Biochemist: This site on Lysophospholipase L2 from Paragonimus combines a strand edge, greasy helical side chains and scattered charges. How does a 75-residue minibinder cover the oily surface while satisfying the polar groups around it?

The target sequence is: MAPDLRLWSPDEKIIIMPKRNYSAHDMRQFFHDIDYTDGYQMMEATKAGHDFFEGPTDVDEVYCVYGTQVATMEQIVYTASSQNQIPQLVEGDGDGTVNLRSLEVCRRWKKVIPIPLPGGEHRAILKDGRLIELIRQVAGSY

The starting binder is: VRSLRGRSPGEPYTLKITQRPGNINIVFEPDPNYTRSSREKAVDLVRRRLSEIYDMLEPDEILGPIIIQLKRNPQ

Modelled complex:
């Protein structure tokens, strides 16, 4: 997924290499520096589907359900000491696929009840019993 | 982008489930032809539709949070 530049500062580096570090804002330069300019064009082609900042405004209640506390890649580090050039992956909070910062965008909405599900993995959350129980409670409230 | 919708006449709500890039939306609206029905029908519908989404995901496809939206008093 292409990073949403509204969530990352230019000072936050996500790719660490011996000669240069790259933020989410440096992805064109990154793909240029590794001689893979098609990679940037592919990344740009996926951006249009990611605008999630505007919440629903014509409903009475909103729940936003997402996984947390599953190790999720946040940074890729290449060191000069690696003869095999296998990067170190630096992990943080998320659902195993999407970092928590991106999952929590809904918290800024005016009417939202965030429902973090600890241990909820990205795809498995669709079958998570806690999600299903929330649906049962919602349906019963009508 | 795909849209998976379910309608269940006779339940206390109309239930729509859509998937767009970045999120899955589950929307409950009061059904004007309300009959008393069990919450288990809604659970079964949601479980089935989410399982269909799960089965149709491509390996590189990314989901956003699941958004549950409730309308209680339609005009």
């Amino acid at each position: 997924m292409a990073p949403d530049l509204r969530l990352w500062s230019p000072d936050e580096k996500i790719i660490i290499m011996p000669k240069r570090n790259y933020s989410a804002h440096d992805m064109r330069q990154f793909f240029h520096d590794i001689d893979y300019t098609d990679g940037y064009q592919m990344m740009e082609a996926t951006k249009a589907g990611h605008d999630f900042f505007e919440g629903p405004t014509d409903v009475d209640e909103v729940y936003c359900v997402y996984g947390t506390q599953v190790a999720t890649m946040e940074q890729i580090v290449y060191t000069a000491s690696s003869q095999n050039q296998i990067p170190q992956l630096v992990e943080g909070d998320g659902d195993g696929t999407v970092n928590l910062r991106s999952l929590e965008v809904c918290r800024r909405w005016k009417k939202v009840i965030p429902i973090p599900l600890p241990g909820g993995e990205h795809r498995a959350i669709l079958k998570d019993g806690r999600l299903i129980e929330l649906i049962r409670q919602v349906a019963g409230s009508y | 982008v795909r849209s998976l919708r379910g309608r269940s006449p006779g339940e206390p709500y109309t239930l729509k489930i859509t998937q767009r890039p970045g999120n899955i939306n589950i929307v409950f609206e009061p059904d004007p032809n309300y009959t008393r029905s069990s919450r288990e029908k809604a659970v079964d519908l949601v479980r089935r539709r989410l399982s269909e989404i799960y089965d149709m995901l491509e390996p590189d496809e990314i989901l956003g949070p699941i958004i549950i939206q409730l309308k209680r008093n339609p005009q």

Structural biologist: Its third strand pairs with the target's strand, while its helix lies against the target's helices. The structures and binding changes here are all predictions, not measurements. Each variant is compared with the parent sequence, the best design up to that point.

Biochemist: What does L57H do in the loop after the binder's helix?

Structural biologist: It is predicted to boost binding, and joins the parent sequence. Histidine rests against the target's Arg123 as leucine does, and its polar ring may suit that charged neighbour better. The binder's Tyr54 also takes over from Glu58 in forming a backbone hydrogen bond with Arg123.

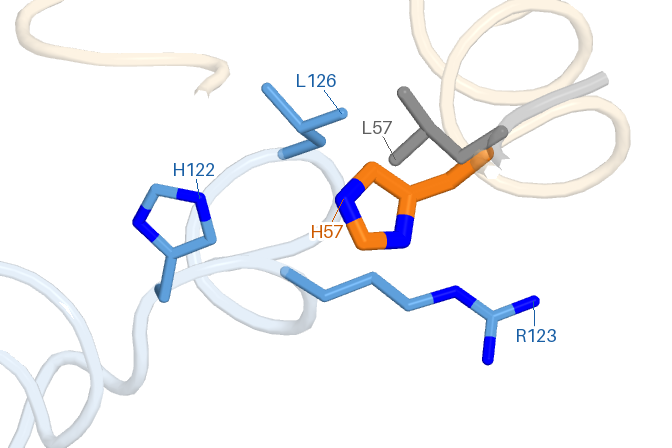
L57H near the target's His122, Arg123 and Leu126, with the old side chain gray, the new one orange and target residues blue. In every panel, a dashed line is a polar contact in that particular model; only those that persist from model to model count as bonds in the text.

Biochemist: How about S38Q in the helix with R72K in the third strand?

Structural biologist: The pair is expected to hurt. Position 38 has no lasting target contact either way. Lys72 keeps the salt bridge to the target's Glu61 but loses arginine's hydrogen bonds to Ser141. Arginine's branched tip can serve several partners, a plausible but unisolated explanation.

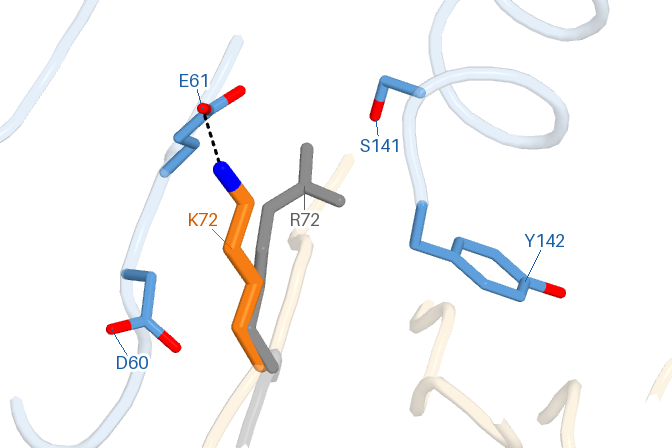
R72K beside the target's Asp60, Glu61, Ser141 and Tyr142.

Biochemist: And K71E with R72L, in that same strand?

Structural biologist: Together they are predicted to diminish binding sharply. Leu72 only leans on the target's Asp60, without arginine's salt bridge or hydrogen bonds. Glu71 loses lysine's backbone bond to Tyr142 and hardly reaches Val59. Making this segment negative beside target carboxylates probably costs, though neither replacement is tested alone.

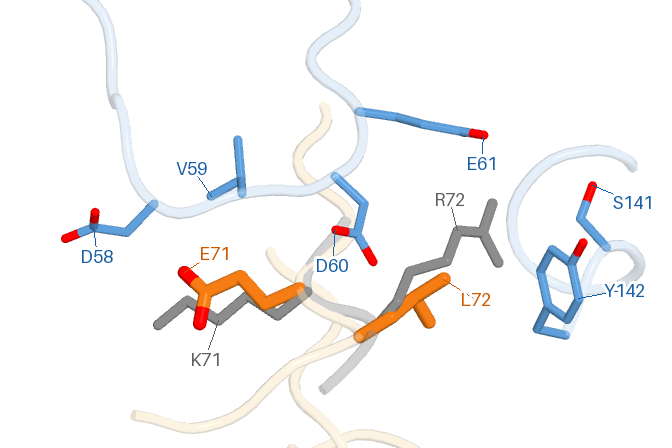
K71E and R72L near the target's Asp58, Val59, Asp60 and Glu61.

Biochemist: What happens with Y54H in the helix?

Structural biologist: Binding is predicted to diminish. Histidine preserves tyrosine's contacts with the target's Arg123 and Lys127 and adds Leu126, so the contacts offer no clear reason.

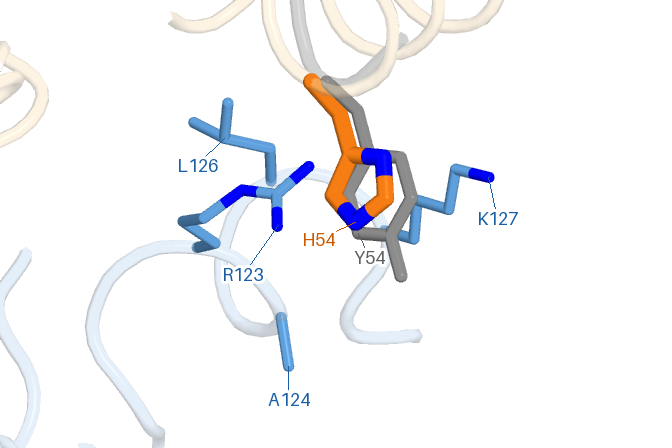
Y54H beside the target's Arg123, Leu126 and Lys127.

Biochemist: What about L50I, one helical turn earlier?

Structural biologist: That is expected to hurt badly. Both isomers touch the target's Leu126, but the binder's Ile24 and Ile53 lose their hold on it. Isoleucine branches closer to the backbone, which may disturb the helix and the surrounding packing.

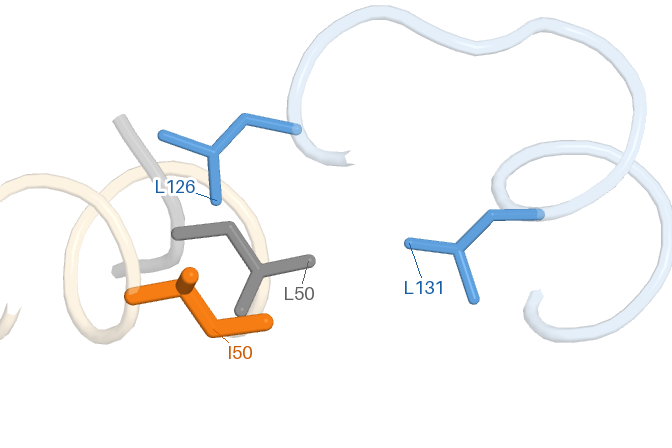
L50I near the target's Leu126 and Leu131.

Biochemist: Suppose the helix takes E40D and I53V.

Structural biologist: This variant is predicted to diminish binding. Asp40 retains the salt bridge to the target's Arg136, and Val53 still meets Leu126. Both side chains are shorter and may fit less snugly, but their effects cannot be separated.

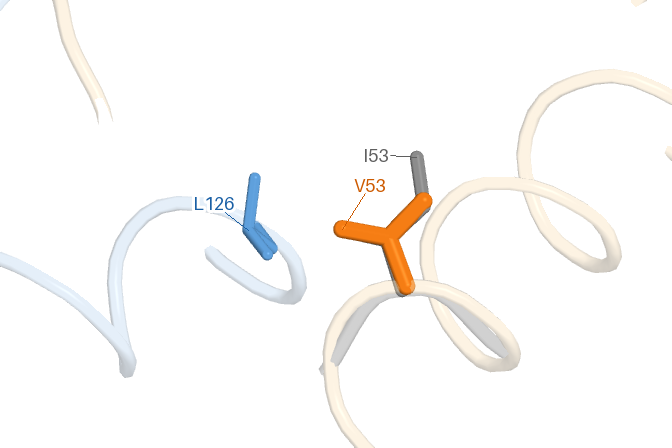
I53V next to the target's Leu126.

Biochemist: What comes of S51L with Y54W, also in the helix?

Structural biologist: They are expected to hurt. Leu51 lies against the target's Lys127, which serine only grazes, and Trp54 adds Leu126 to tyrosine's partners. The contacts leave the loss unexplained; touching more surface need not mean a better fit.

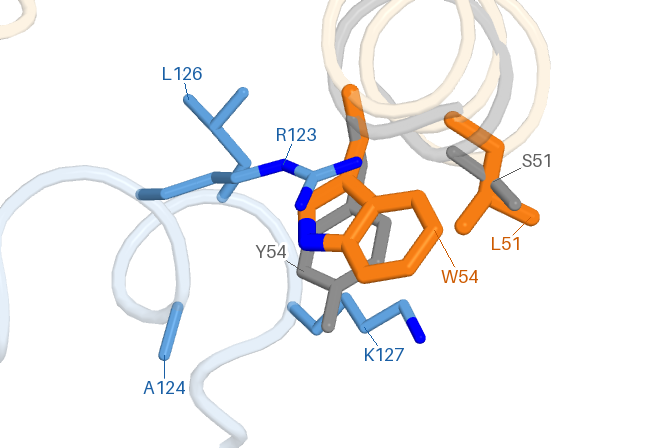
S51L and Y54W near the target's Arg123, Leu126 and Lys127.

Biochemist: And S51A alone?

Structural biologist: Predicted binding is essentially unchanged, so the parent sequence stays. Alanine gives up serine's faint contact with the target's Lys127, suggesting that the hydroxyl contributes little.

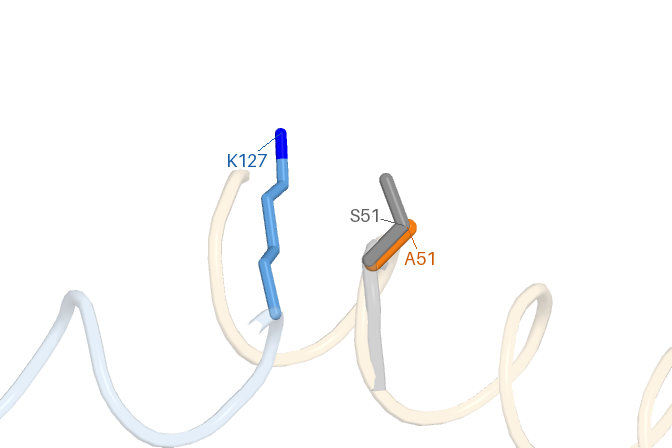
S51A beside the target's Lys127.

Biochemist: How does E40K fare?

Structural biologist: The replacement is expected to hurt. Glutamate pairs with the target's Arg136, whereas lysine finds no stable partner. Trading an attraction for a like charge near that arginine is the likely cause.

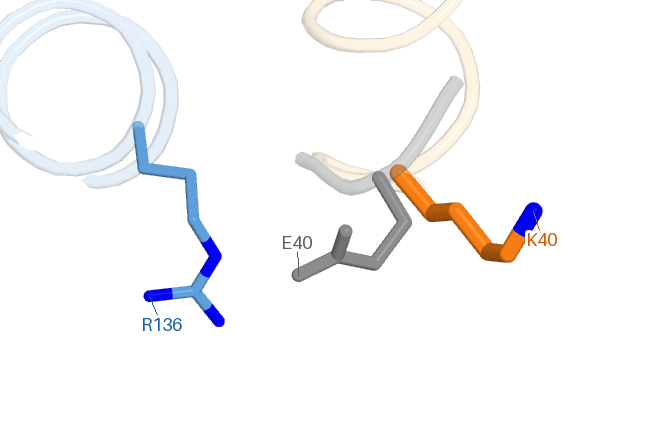
E40K near the target's Arg136.

Biochemist: What about N23H and P30I, in the binder's second strand?

Structural biologist: These are predicted to boost binding, and both enter the parent sequence. His23 meets the target's Phe52 as asparagine does, perhaps with better ring packing. Ile30 exchanges proline's contact with Tyr142 for light touches on Val138, Ala139 and Ser141. Meanwhile the binder's Tyr34 settles against Ala139 and hydrogen-bonds to its backbone. Neither replacement can claim the gain alone.

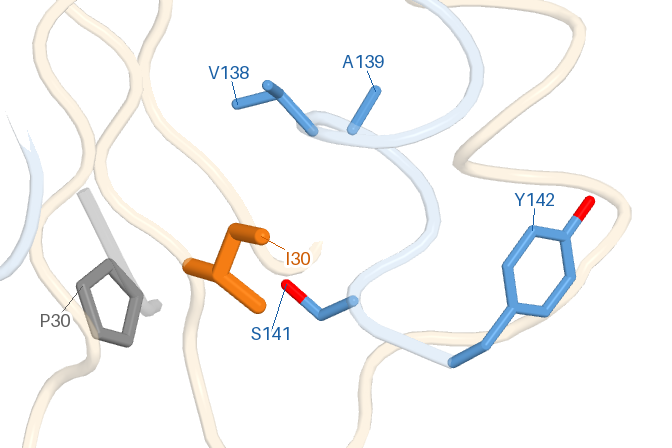
P30I near the target's Val138, Ala139, Ser141 and Tyr142.

Biochemist: What does P21I do in the loop before that strand?

Structural biologist: It is predicted to diminish binding. Proline skims the target's Ala48 and Gly49, and isoleucine only Ala48. Such faint contacts explain little; proline's rigidity may help shape the loop.

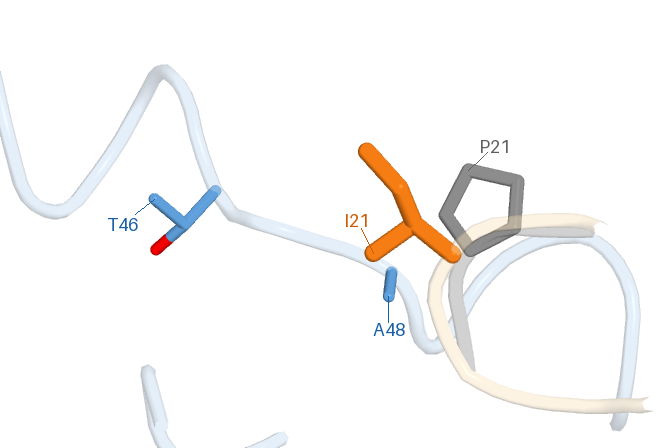
P21I near the target's Thr46 and Ala48.

Biochemist: And D31K with N33R, in the loop leading to the helix?

Structural biologist: No real change in binding is expected, and neither is kept. Both positions stay clear of the target before and after, so the added positive charge has no evident partner.

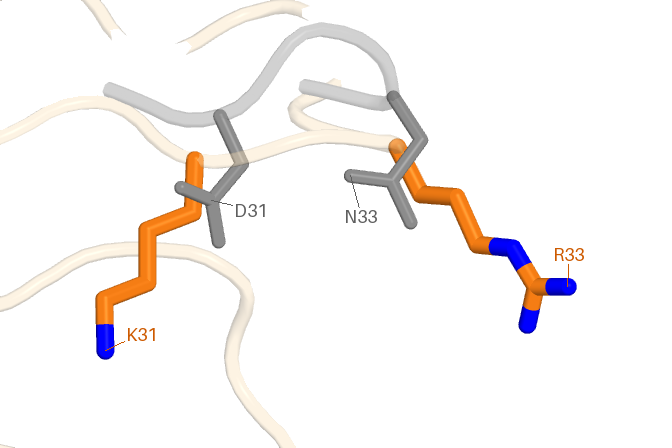
D31K and N33R, with no target residue close enough to draw.

Biochemist: What of F28L in the second strand?

Structural biologist: Binding is predicted to hold steady, and Phe28 remains. Leucine covers the target's Ala139 too, so that contact seems not to need an aromatic ring.

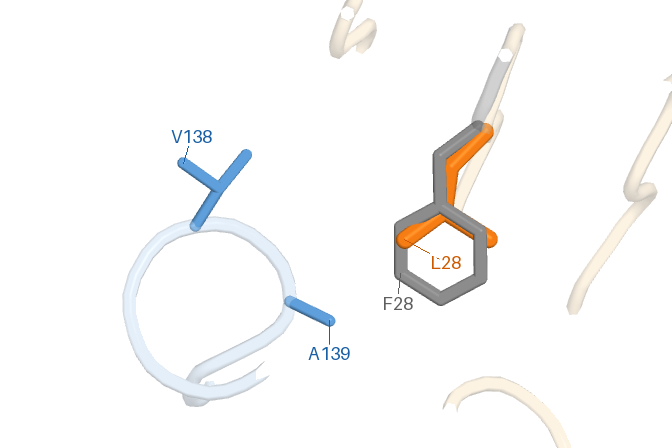
F28L beside the target's Val138 and Ala139.

Biochemist: How does D31K behave by itself?

Structural biologist: It is expected neither to help nor to hurt, and is not retained. Position 31 still makes no lasting target contact. The binder's Glu40 loses its salt bridge to the target's Arg136 in this model, a caution against resting too much on one contact.

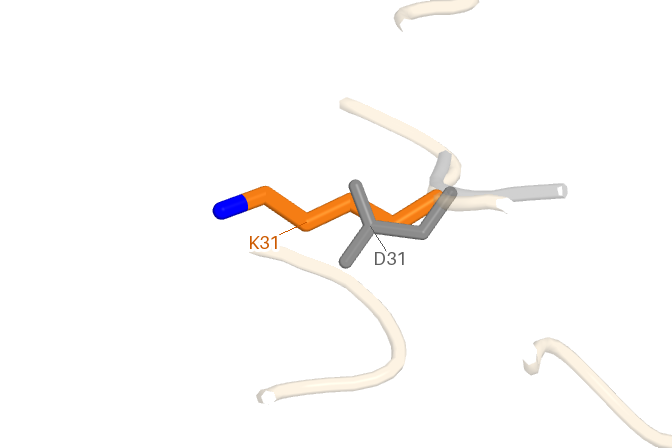
D31K, with no target residue near enough to show.

Biochemist: And R47K in the helix?

Structural biologist: Predicted binding stays about level, so Arg47 stays too. Either residue lies against the target's Ile132, probably through the hydrocarbon stretch they share.

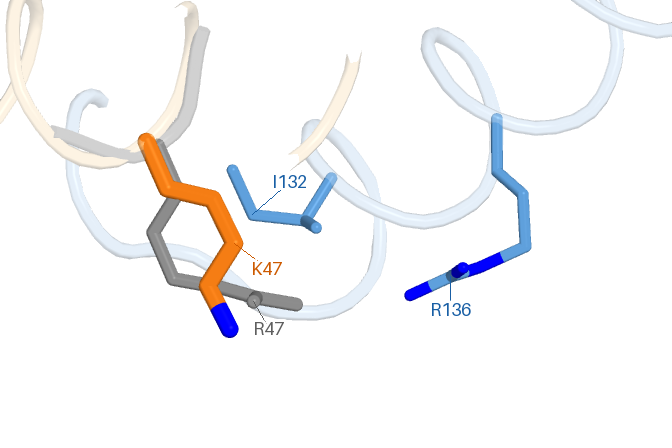
R47K near the target's Ile132 and Arg136.

Biochemist: What about E40Q in the helix with I68A in the third strand?

Structural biologist: A large drop in binding is predicted, and the variant has no reliable placement on the target. In the parent sequence, Ile68 pairs backbones with the target's Tyr63 and nestles among Tyr63, Leu134 and Val138. Alanine would presumably leave a cavity, while glutamine removes the charge facing Arg136. Either or both could be responsible.

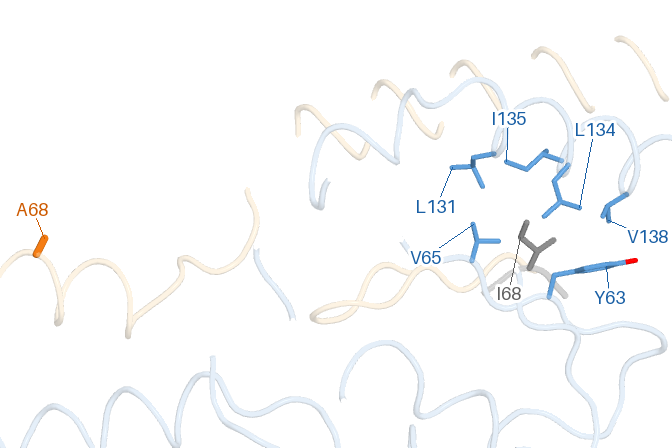
I68A, laid onto the parent sequence's pose, among the target's Tyr63, Leu134, Ile135 and Val138.

Biochemist: How does L63Y do in the binder's loop before the third strand?

Structural biologist: It is expected to hurt. Tyrosine still packs and hydrogen-bonds with the target's His122, and also reaches Leu126. However, the binder's His57 parts from Arg123 and its Ile62 from Val98, so the larger ring may displace the loop.

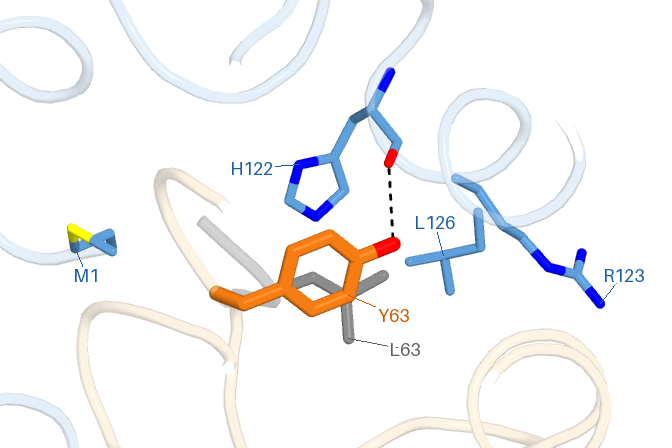
L63Y near the target's Met1, His122, Arg123 and Leu126.

Biochemist: What happens with I53W in the helix?

Structural biologist: It is predicted to diminish binding greatly. Isoleucine sits against the target's Leu126, while tryptophan scarcely reaches it despite its size. The broad, rigid ring probably cannot occupy the same space.

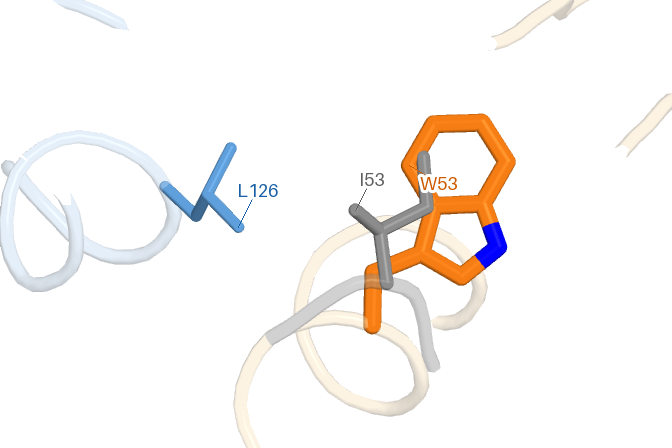
I53W beside the target's Leu126.

Biochemist: And L50D?

Structural biologist: Expect it to hurt severely, by the predictions. Aspartate leaves the target's Leu126 and meets Ile132 instead, while the binder's Tyr34 and Arg39 lose Ala139. A carboxylate is costly to bury among hydrocarbons. Taken with the isoleucine variant, this suggests that position 50 needs leucine's shape as well as its greasiness.

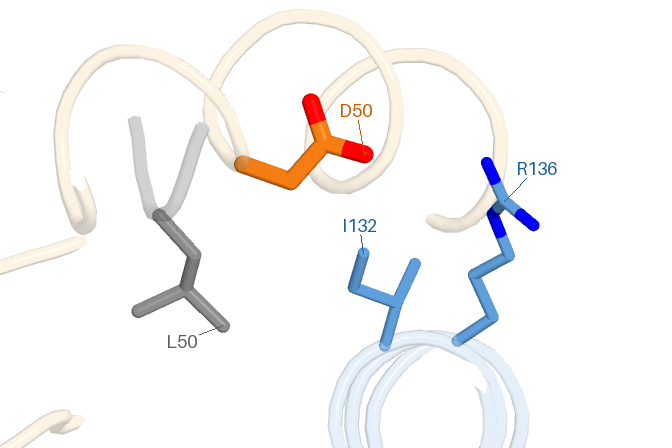
L50D near the target's Ile132 and Arg136, with the old binder laid onto the new pose.

Biochemist: Which design comes out best overall?

Structural biologist: The one carrying N23H, P30I and L57H. It is predicted to bind far better than the start, with a confidently modelled interface.

Its sequence is: VRSLRGRSPGEPYTLKITQRPGHINIVFEIDPNYTRSSREKAVDLVRRRLSEIYDMHEPDEILGPIIIQLKRNPQ

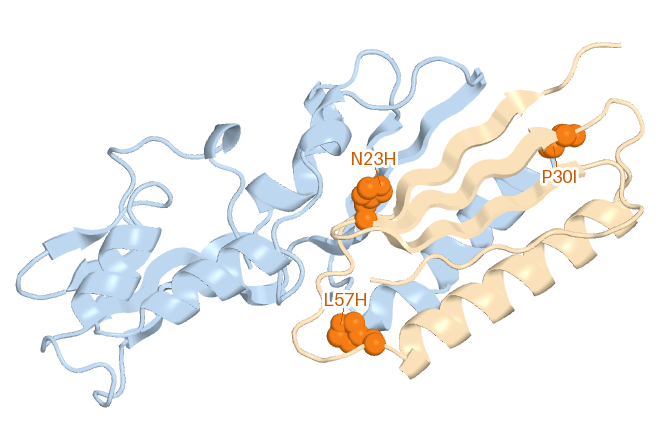
The final complex, with the target pale blue, the binder pale orange and side chains that differ from the start as orange spheres.

Biochemist: So what does this target want from a binder?

Structural biologist: The predictions favor a paired strand backed by well-fitted hydrophobic side chains. The binder's Ile66, Ile68 and Leu70 make backbone bonds along the target's strand from Asp60 to Val65 and cover the neighbouring nonpolar surface, while Ile67 meets Phe52 and Trp109. On the binder's helix, Leu50 and Ile53 supply medium-sized aliphatic groups against the target's Leu126, with tyrosine preferred at 54.

Around that core, the predictions favor an acid at binder position 40 facing the target's Arg136, arginine at 72 facing Glu61, and histidine at 57 against Arg123. The binder's His23 and Ile30 are favored as a pair, while positions 28, 31, 33, 47 and 51 tolerate certain replacements.

The changes to avoid, on these predictions, are charge or early branching at binder position 50, bulky rings at 53 or 63, lysine at 40 and isoleucine in place of Pro21. Stripping the positive charges from 71 and 72 is also disfavored, as is shrinking Ile68 while neutralizing Glu40.